The target is HapK, a REDY-like protein from Pseudomonadota, and the sequence used here may cover just one domain of it. The binder is a nanobody of 118 residues.

Target sequence: MTTVIVLFNLKPGVSVADYERFARETDLPIVNKLPSVNHFEVLRSTGLLGGGNAPFQYIEILRLKSLEALGNDVSSDTMKRVAAEFRKLADNPQFILTESVGAQQ

Starting nanobody: EVQLVESGGGLVQPGGSLRLSCTASGMISPLDRMGWYRQAPGNQRELAATIGRYGSPKYADSVKGRFTISRDKNTVYLQMNSLKPEDTAVYYCHLKNRGLYMPNEDYWGQGTQVTVSS

Folding the sequences together gives this model.
Amino acid sequence: MTTVIVLFNLKPGVSVADYERFARETDLPIVNKLPSVNHFEVLRSTGLLGGGNAPFQYIEILRLKSLEALGNDVSSDTMKRVAAEFRKLADNPQFILTESVGAQQ
Amino acid sequence: EVQLVESGGGLVQPGGSLRLSCTASGMISPLDRMGWYRQAPGNQRELAATIGRYGSPKYADSVKGRFTISRDKNTVYLQMNSLKPEDTAVYYCHLKNRGLYMPNEDYWGQGTQVTVSS
């Protein structure tokens, strides 16, 4: 199971309302329907647990069947348009590849 | 910007072998595919083989069983065995940038000549 973590802040001048409208109406519905995607969610940071500001405003969690399957899905015309909108809103997003270390239950 | 540096190619007799390599540098997306297209004189450029960063080789029917594509990070190799005169073409390295939220871009090498003749 591969999970991609995306970390970013909004570009200067981009409103929270505009980004979150894109996230709710375009990004989340479309990405969650991709064949390669088991789960996709977008999280807004509300601060550090002990107080203070989080280093990133937004965190995305993308749980995948495989990276190759995602590569096929993101090549579609629909995903190209989603990507173009995201790039107008997010400032230099970071993409972190992760694997589960193990279950703790 | 991505740059592709190709090597290999040349003249070989039918039944012979050649190994092509291509190294990509620059802004490469994490889900890119690399591979080789070929173009014989008077023909359209056609796929020979591609491979993703994490596997998934694909081959044209005309080369299956004779060509093997492999990849080490940003370098792709095409082992061409049992070469036939019909394999004579210019072979172009190709990289397709793919990624979540990334531009979908194609990059091409300058091409390397493969000639199979008696």

The site combines helices with part of a sheet. One helical stretch presents the target's Leu67, Glu68, Leu70, Gly71 and Asn72, which the starting nanobody meets through Leu31 and Arg33 of CDR1, Tyr54 and Ser56 of CDR2, and Arg98 of CDR3. The rest of CDR3 reaches toward the target's Asp27, Lys80, Phe86 and Arg87 in helices, and Glu60 and Phe95 in strands.

Numbering runs sequentially along each chain and follows no antibody scheme. All structures and binding effects described here are computed, and none has been tested experimentally. Each trial mutates the working design, meaning the best so far, and is compared with it.

## Trial 1: positions 31 and 101

The mutant combines leucine 31 to proline with tyrosine 101 to phenylalanine, and its predicted binding is greatly diminished. It cannot be placed reliably on the target, so there are no new contacts to read.

In the starting design, Leu31 of CDR1 lies against the target's Leu67, Leu70 and Gly71. Tyr101 of CDR3 hydrogen-bonds to the target's Asp27 and Glu60 and sets its ring against Phe86 and Phe95. Proline shortens the first side chain and constrains the loop, while phenylalanine removes the hydroxyl from the second. Either could be costly, and both are dropped.

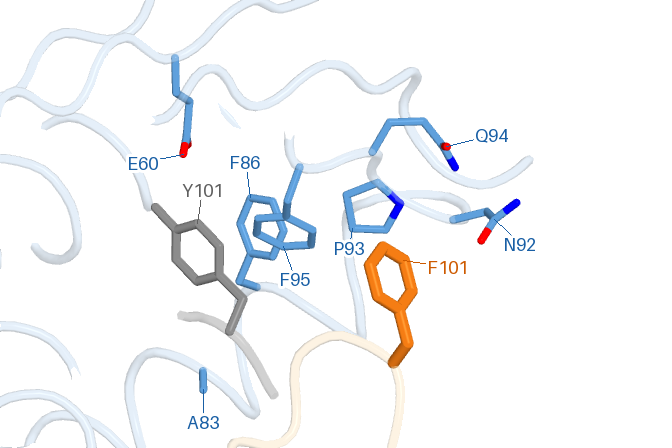
Tyrosine 101 to phenylalanine, laid onto the earlier pose near the target's Glu60, Phe86 and Phe95, with the old side chain gray, the new one orange and target residues blue. These views use one predicted model apiece and draw its polar contacts as dashes; the text counts only contacts that most of the models share.

## Trial 2: positions 30 and 100

Carrying proline 30 to arginine and leucine 100 to phenylalanine, the binder is predicted to outperform the working design. Pro30 in CDR1 has no consistent target contact, and arginine there only grazes the target's Leu97.

The change in CDR3 is more striking. Leu100 rests on the target's Phe95, whereas Phe100 sits among its Val6, Val31, Leu62, Leu70, Val74 and Met79. An aromatic ring plausibly fills this hydrophobic pocket more completely, although the trial does not separate the two mutations. Both enter the working design.

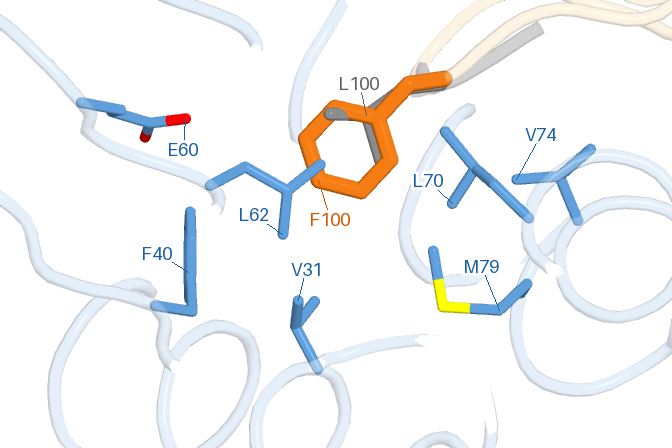
Leucine 100 to phenylalanine, with the target's Val31, Leu62, Leu70, Val74 and Met79.

## Trial 3: positions 33 and 101

Two changes are made to the binder: arginine 33 to alanine and tyrosine 101 to phenylalanine. The predicted outcome is a steep decline in binding, and no dependable pose emerges.

Alanine cannot form the salt bridge that Arg33 in CDR1 makes with the target's Glu68. Phenylalanine cannot supply Tyr101's hydrogen bonds to the target's Asp27 and Glu60. Polar links to separate parts of the site are thus removed together, and their individual costs are unknown. The working design is unchanged.

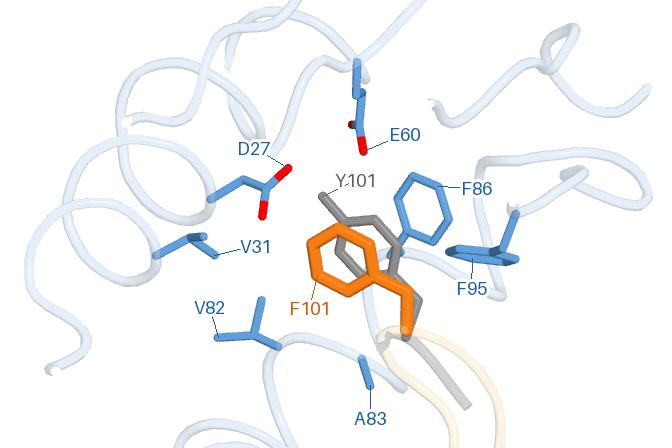
Tyrosine 101 to phenylalanine, with the target's Asp27, Glu60, Phe86 and Phe95.

## Trial 4: position 101

For the tyrosine 101 to glutamine variant, modeled binding deteriorates. Gln101 still hydrogen-bonds to the target's Asp27 and touches Phe86 and Phe95, but it loses Glu60. Elsewhere, the binder's Phe100 picks up the target's Phe95, and its Ser56 slips off Glu68.

A flexible amide seems to be only a partial substitute for a rigid ring that holds one hydroxyl between two carboxylates. Tyrosine stays.

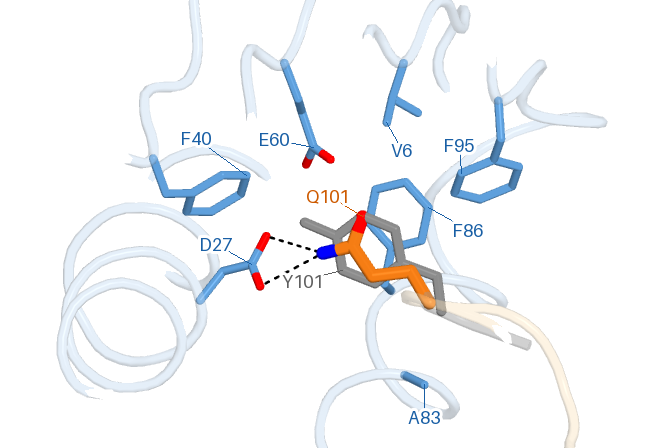
Tyrosine 101 to glutamine, with the target's Asp27, Glu60, Phe86 and Phe95.

## Trial 5: position 54

As far as predicted binding goes, tyrosine 54 to threonine is roughly neutral. Tyr54 in CDR2 leans on the target's Leu67, while the shorter threonine finds no lasting contact. The binder's Ser56 also stops touching the target's Glu68.

These CDR2 contacts apparently contribute little in this design, a reminder that a visible contact need not be an important one. The mutation is not adopted.

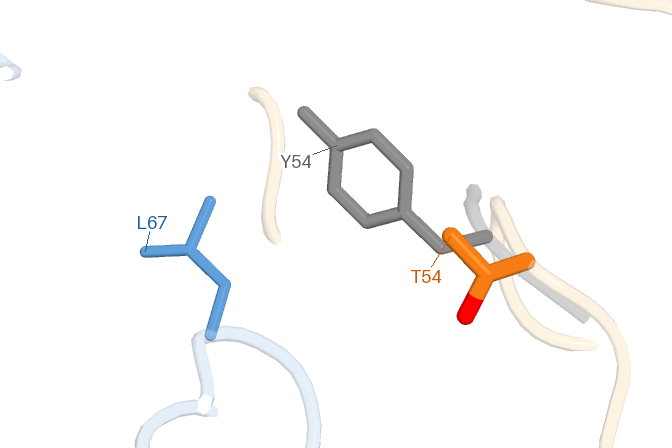
Tyrosine 54 to threonine, beside the target's Leu67.

## Trial 6: positions 33 and 104

In the mutant with arginine 33 to asparagine and asparagine 104 to aspartate, predicted binding is largely preserved. Asn33 gives up the salt bridge to the target's Glu68 and makes no regular contact in its place. In CDR3, Asn104 only brushes the target's Val74, Ser75 and Lys80, whereas Asp104 forms a salt bridge with that lysine.

The binder's Ser56 now hydrogen-bonds to the target's Glu68, and its Arg98 switches a hydrogen bond from Asn72 to Ser75. One salt bridge may offset the other, or both may matter little. Neither mutation is kept.

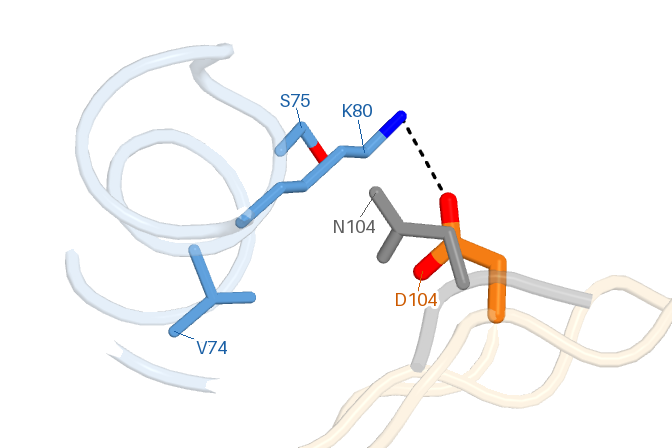
Asparagine 104 to aspartate, with the target's Val74, Ser75 and Lys80.

## Trial 7: positions 98 and 101

With arginine 98 to threonine and tyrosine 101 to isoleucine, the binder is expected to fall far short of the working design. Its position on the target becomes uncertain.

Arg98 in CDR3 lies over the target's Gly71 and hydrogen-bonds to that residue's backbone and to Asn72, a reach threonine probably lacks. Isoleucine offers neither the ring nor the hydroxyl of Tyr101. The loss cannot be divided between the two mutations, and both are discarded.

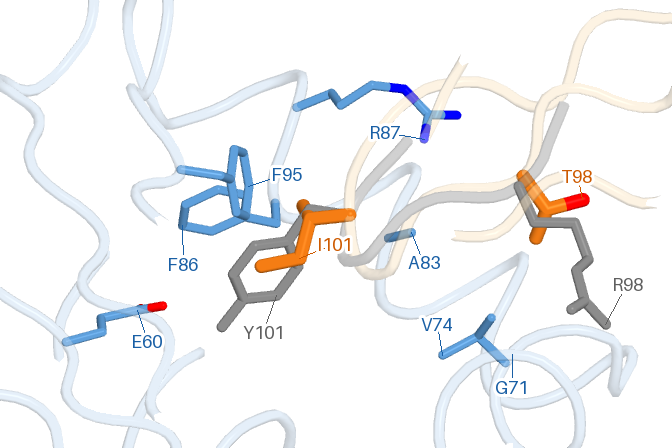
Arginine 98 to threonine and tyrosine 101 to isoleucine, with the target's Glu60, Gly71, Val74, Phe86 and Phe95.

## Trial 8: position 101

A single change is made, tyrosine 101 to valine, and the computed result is a large decline in binding. Val101 touches only the target's Phe95, with nothing left of the links to Asp27, Glu60 and Phe86.

The neighboring binder residues change partners too. Phe100 loses the target's Val31 and Leu62, gaining Phe95 and a backbone hydrogen bond to Arg87, while Pro103 comes away from Arg87. This suggests that Tyr101 helps seat the whole tip of CDR3, and it is retained.

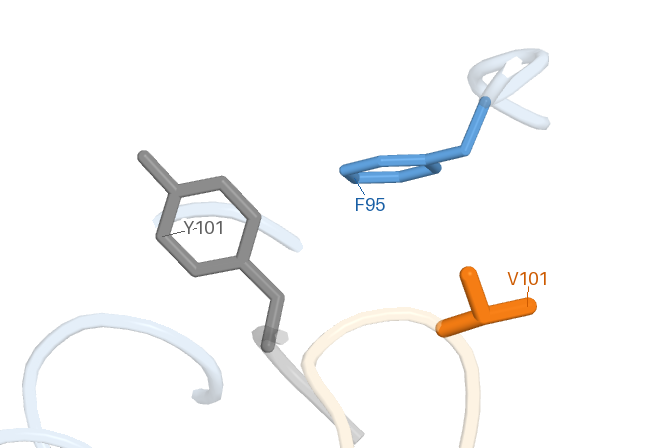
Tyrosine 101 to valine beside the target's Phe95, with the old binder laid onto the new pose.

## Trial 9: position 101

For the tyrosine 101 to asparagine variant, binding is expected to deteriorate sharply. The modeled complex is too uncertain to assign contacts.

Asparagine has the same amide as glutamine on a chain one carbon shorter. It may be unable to reach the target's Asp27 and Glu60 or to cover Phe86 and Phe95, which would explain why it fares worse than glutamine. The working design keeps tyrosine.

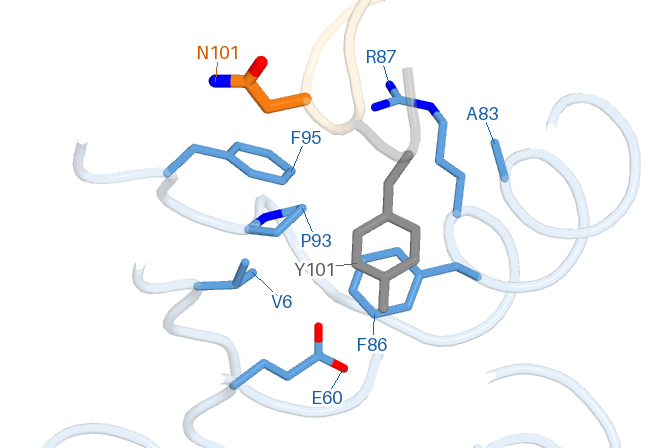
Tyrosine 101 to asparagine, laid onto the earlier pose near the target's Glu60, Phe86 and Phe95.

## Trial 10: position 99

In terms of modeled binding, glycine 99 to tyrosine is beneficial. The residue's own contacts do not explain this, since glycine and tyrosine alike make only glancing contact with the target's Val74.

The differences lie elsewhere in the binder. Tyr101 gains the target's Ala83, Met102 settles against Arg87, and Ser56 trades simple contact with Glu68 for a hydrogen bond, while Arg98 loses its bond to Asn72. Replacing a flexible glycine may steady CDR3 in a useful shape. Tyr99 is carried forward.

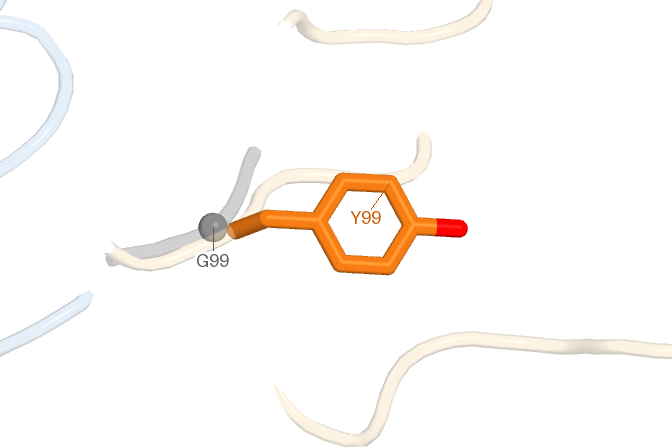
Glycine 99 to tyrosine, with no target residue near enough to be drawn.

## Trial 11: positions 52 and 98

The mutant pairs glycine 52 to threonine with arginine 98 to leucine, and its predicted binding is enhanced. Gly52 in CDR2 hardly reaches the target's Glu68, whereas Thr52 rests against it and forms a hydrogen bond. Leu98 gives up arginine's hydrogen bond to the backbone of the target's Gly71, but still covers that residue and adds Val74.

The binder's Arg33 gains a hydrogen bond to the target's Asn72, and its Phe100 loses Val74. A hydroxyl beside a carboxylate and a leucine on a nonpolar helix face are both sensible matches, so the gain could come from either. Both join the working design.

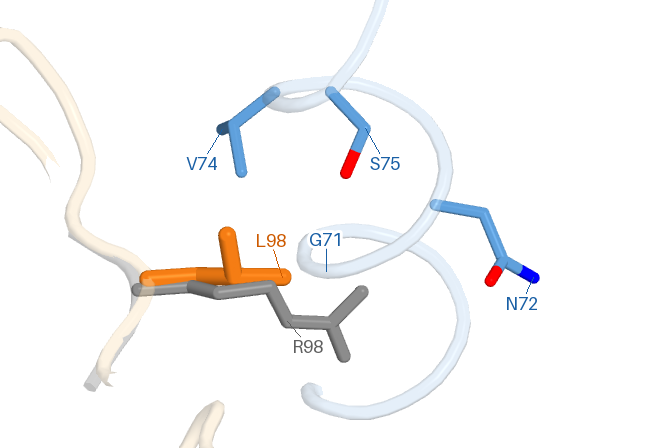
Arginine 98 to leucine, with the target's Gly71, Asn72, Val74 and Ser75.

## Trial 12: positions 31 and 99

A binder carrying leucine 31 to glycine and tyrosine 99 to methionine is predicted to underperform the working design by a wide margin. Gly31 has no side chain to cover the target's Leu67, Leu70 and Gly71. Met99, like the tyrosine, merely skims the target's Val74.

The binder's Leu98 loses Val74, and its Phe100 exchanges the target's Phe95 for Leu70. Uncovering the hydrophobic patch at position 31 is the most visible cost, but removing Tyr99 could also affect the loop. Neither mutation is retained.

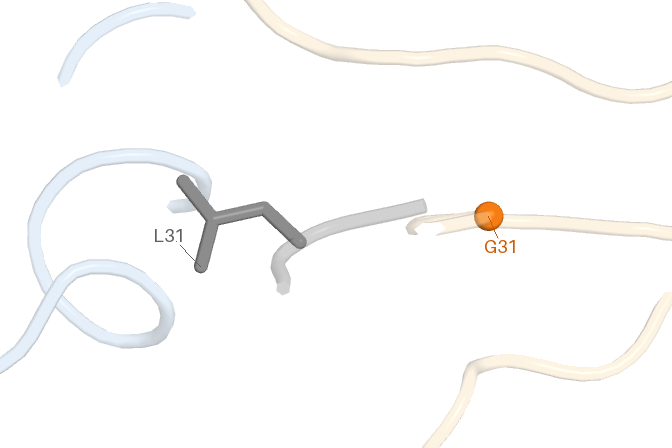
Leucine 31 to glycine, with the old binder laid onto the new pose and no target residue near enough to be drawn.

## Trial 13: positions 31 and 54

The changes here are leucine 31 to phenylalanine and tyrosine 54 to histidine. The predicted outcome is a decline in binding. Phe31 touches the same target residues as leucine: Leu67, Leu70 and Gly71. Tyr54 by now contacts both Leu67 and Glu68, while His54 keeps only Glu68 and hydrogen-bonds to it.

The binder's Leu98 again loses the target's Val74, and its Phe100 gains Leu70. Since threonine was tolerated at 54 earlier, an awkward fit of the ring at 31 is plausible, though the contacts do not settle it. The pair is set aside.

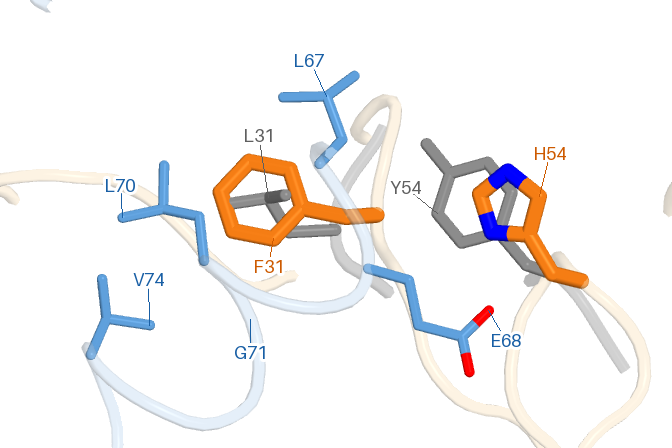
Leucine 31 to phenylalanine and tyrosine 54 to histidine, with the target's Leu67, Glu68, Leu70 and Gly71.

## Trial 14: position 101

For the tyrosine 101 to phenylalanine variant, now without a second mutation, predicted binding deteriorates. Phe101 keeps the target's Ala83, Phe86 and Phe95 and the backbone hydrogen bond to Arg87, but loses Asp27 and Glu60. The binder's Leu31 leaves the target's Gly71, and its Phe100 trades Val6 for Leu70.

This isolates the hydroxyl, whose removal probably leaves two carboxylates beside a ring that cannot hydrogen-bond to them. The loss is milder than in trials 1 and 3, which may reflect either their second mutations or the improved background here. Tyr101 remains.

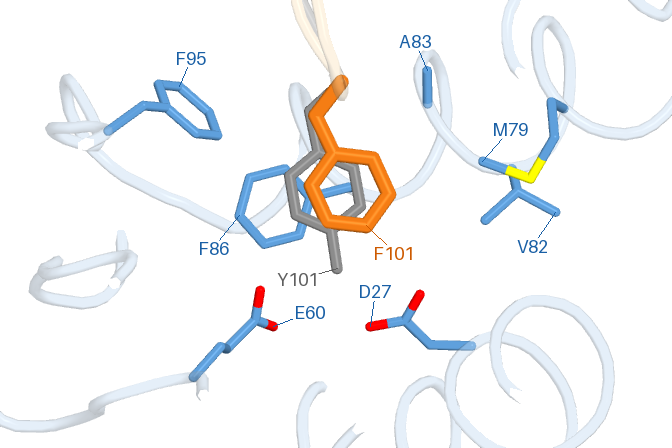
Tyrosine 101 to phenylalanine, with the target's Asp27, Glu60, Ala83, Phe86 and Phe95.

## Trial 15: position 101

Where predicted binding is concerned, tyrosine 101 to tryptophan is strongly detrimental. Trp101 keeps a hydrogen bond to the target's Asp27 and its contacts with Ala83, Phe86 and Phe95, and adds Val31, Phe40 and Leu62. However, it loses Glu60 and the backbone bond to Arg87.

The binder's Phe100 shifts from the target's Val6 toward Leu70 and Val74, as its Leu31 and Leu98 respectively lose those two residues. The larger ring appears to intrude on Phe100's pocket and displace its neighbors, outweighing the added hydrophobic contact. It is not adopted.

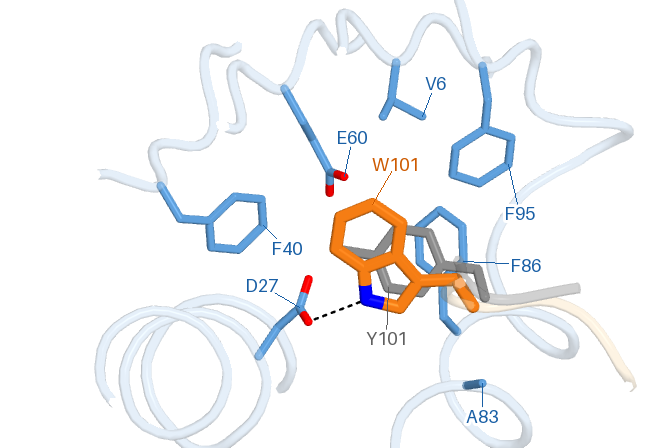
Tyrosine 101 to tryptophan, with the target's Asp27, Phe40, Glu60, Phe86 and Phe95.

## Trial 16: positions 31 and 104

The mutant has leucine 31 to histidine and asparagine 104 to tryptophan, and its modeled binding is much diminished. Locally, both residues gain contacts. His31 keeps leucine's partners and hydrogen-bonds to the backbone of the target's Leu67. Trp104 lies across the target's Val74, Ser75 and Lys80, where asparagine only grazes the lysine.

The binder's Phe100 also gains the target's Leu70 and Val74, but Arg33 loses its bond to Asn72, Thr52 loses its bond to Glu68, and Tyr54 leaves Leu67. Either new ring could be nudging the binder out of register along this helix. Both mutations are dropped.

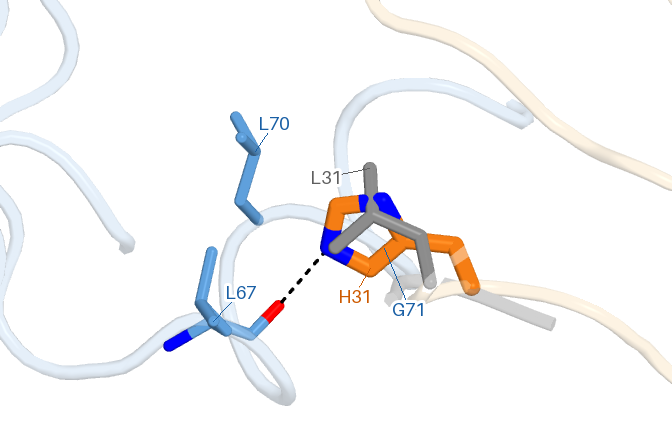
Leucine 31 to histidine, with the target's Leu67, Leu70 and Gly71.

## Trial 17: position 54

Carrying tyrosine 54 to phenylalanine, the binder is predicted to roughly match the working design. Phe54 rests on the target's Leu67 and Glu68 just as tyrosine does.

Unlike the hydroxyl at 101, this one forms no hydrogen bond with the target, which is probably why removing it matters so little. The working design keeps Tyr54.

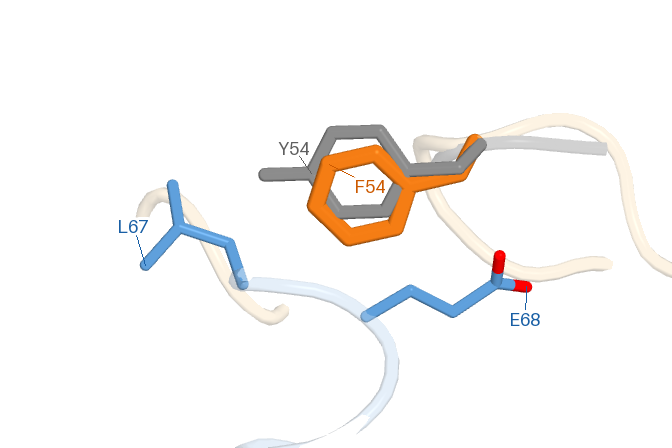
Tyrosine 54 to phenylalanine, with the target's Leu67 and Glu68.

## What the predictions favor

The best design overall comes from trial 11. It carries proline 30 to arginine, glycine 52 to threonine, arginine 98 to leucine, glycine 99 to tyrosine and leucine 100 to phenylalanine. Its interface is modeled with confidence, and it is predicted to bind far better than the starting nanobody.

Final nanobody: EVQLVESGGGLVQPGGSLRLSCTASGMISRLDRMGWYRQAPGNQRELAATITRYGSPKYADSVKGRFTISRDKNTVYLQMNSLKPEDTAVYYCHLKNLYFYMPNEDYWGQGTQVTVSS

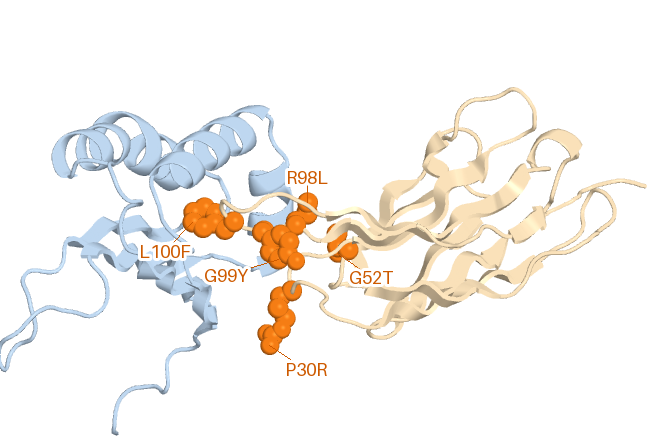
The whole final complex, with the target pale blue, the binder pale orange and the side chains that differ from the start as orange spheres.

The predictions favor two adjacent aromatic residues in CDR3. The evidence is firmest for Tyr101, whose hydroxyl engages the target's Asp27 and Glu60 while its ring meets Ala83, Phe86 and Phe95. Every replacement tried alone lowers predicted binding. Phe100 occupies the hydrophobic pocket formed by the target's Val6, Val31, Leu62, Met79 and Phe95, though its benefit is seen only together with Arg30, which ends up against the target's Leu97. Tyrosine is preferred to glycine at 99, possibly for loop shape, and the binder's Met102 and Pro103 rest on the target's Arg87.

Along the helix from the target's Leu67 to Val74, the favored design places leucines at 31 and 98 on the nonpolar surface. Small hydroxyl side chains, Thr52 and Ser56, hydrogen-bond to the target's Glu68, and Arg33 bonds to Asn72. Leu31 looks worth keeping, although its replacements all come with a second mutation. Position 54 is permissive, accepting threonine or phenylalanine with little predicted change.

The models argue against shrinking or enlarging Tyr101 or removing its hydroxyl, and they advise caution with glycine, proline or rings at 31. Above all, they disfavor bulk that adds local contacts while disturbing those the rest of the binder already makes.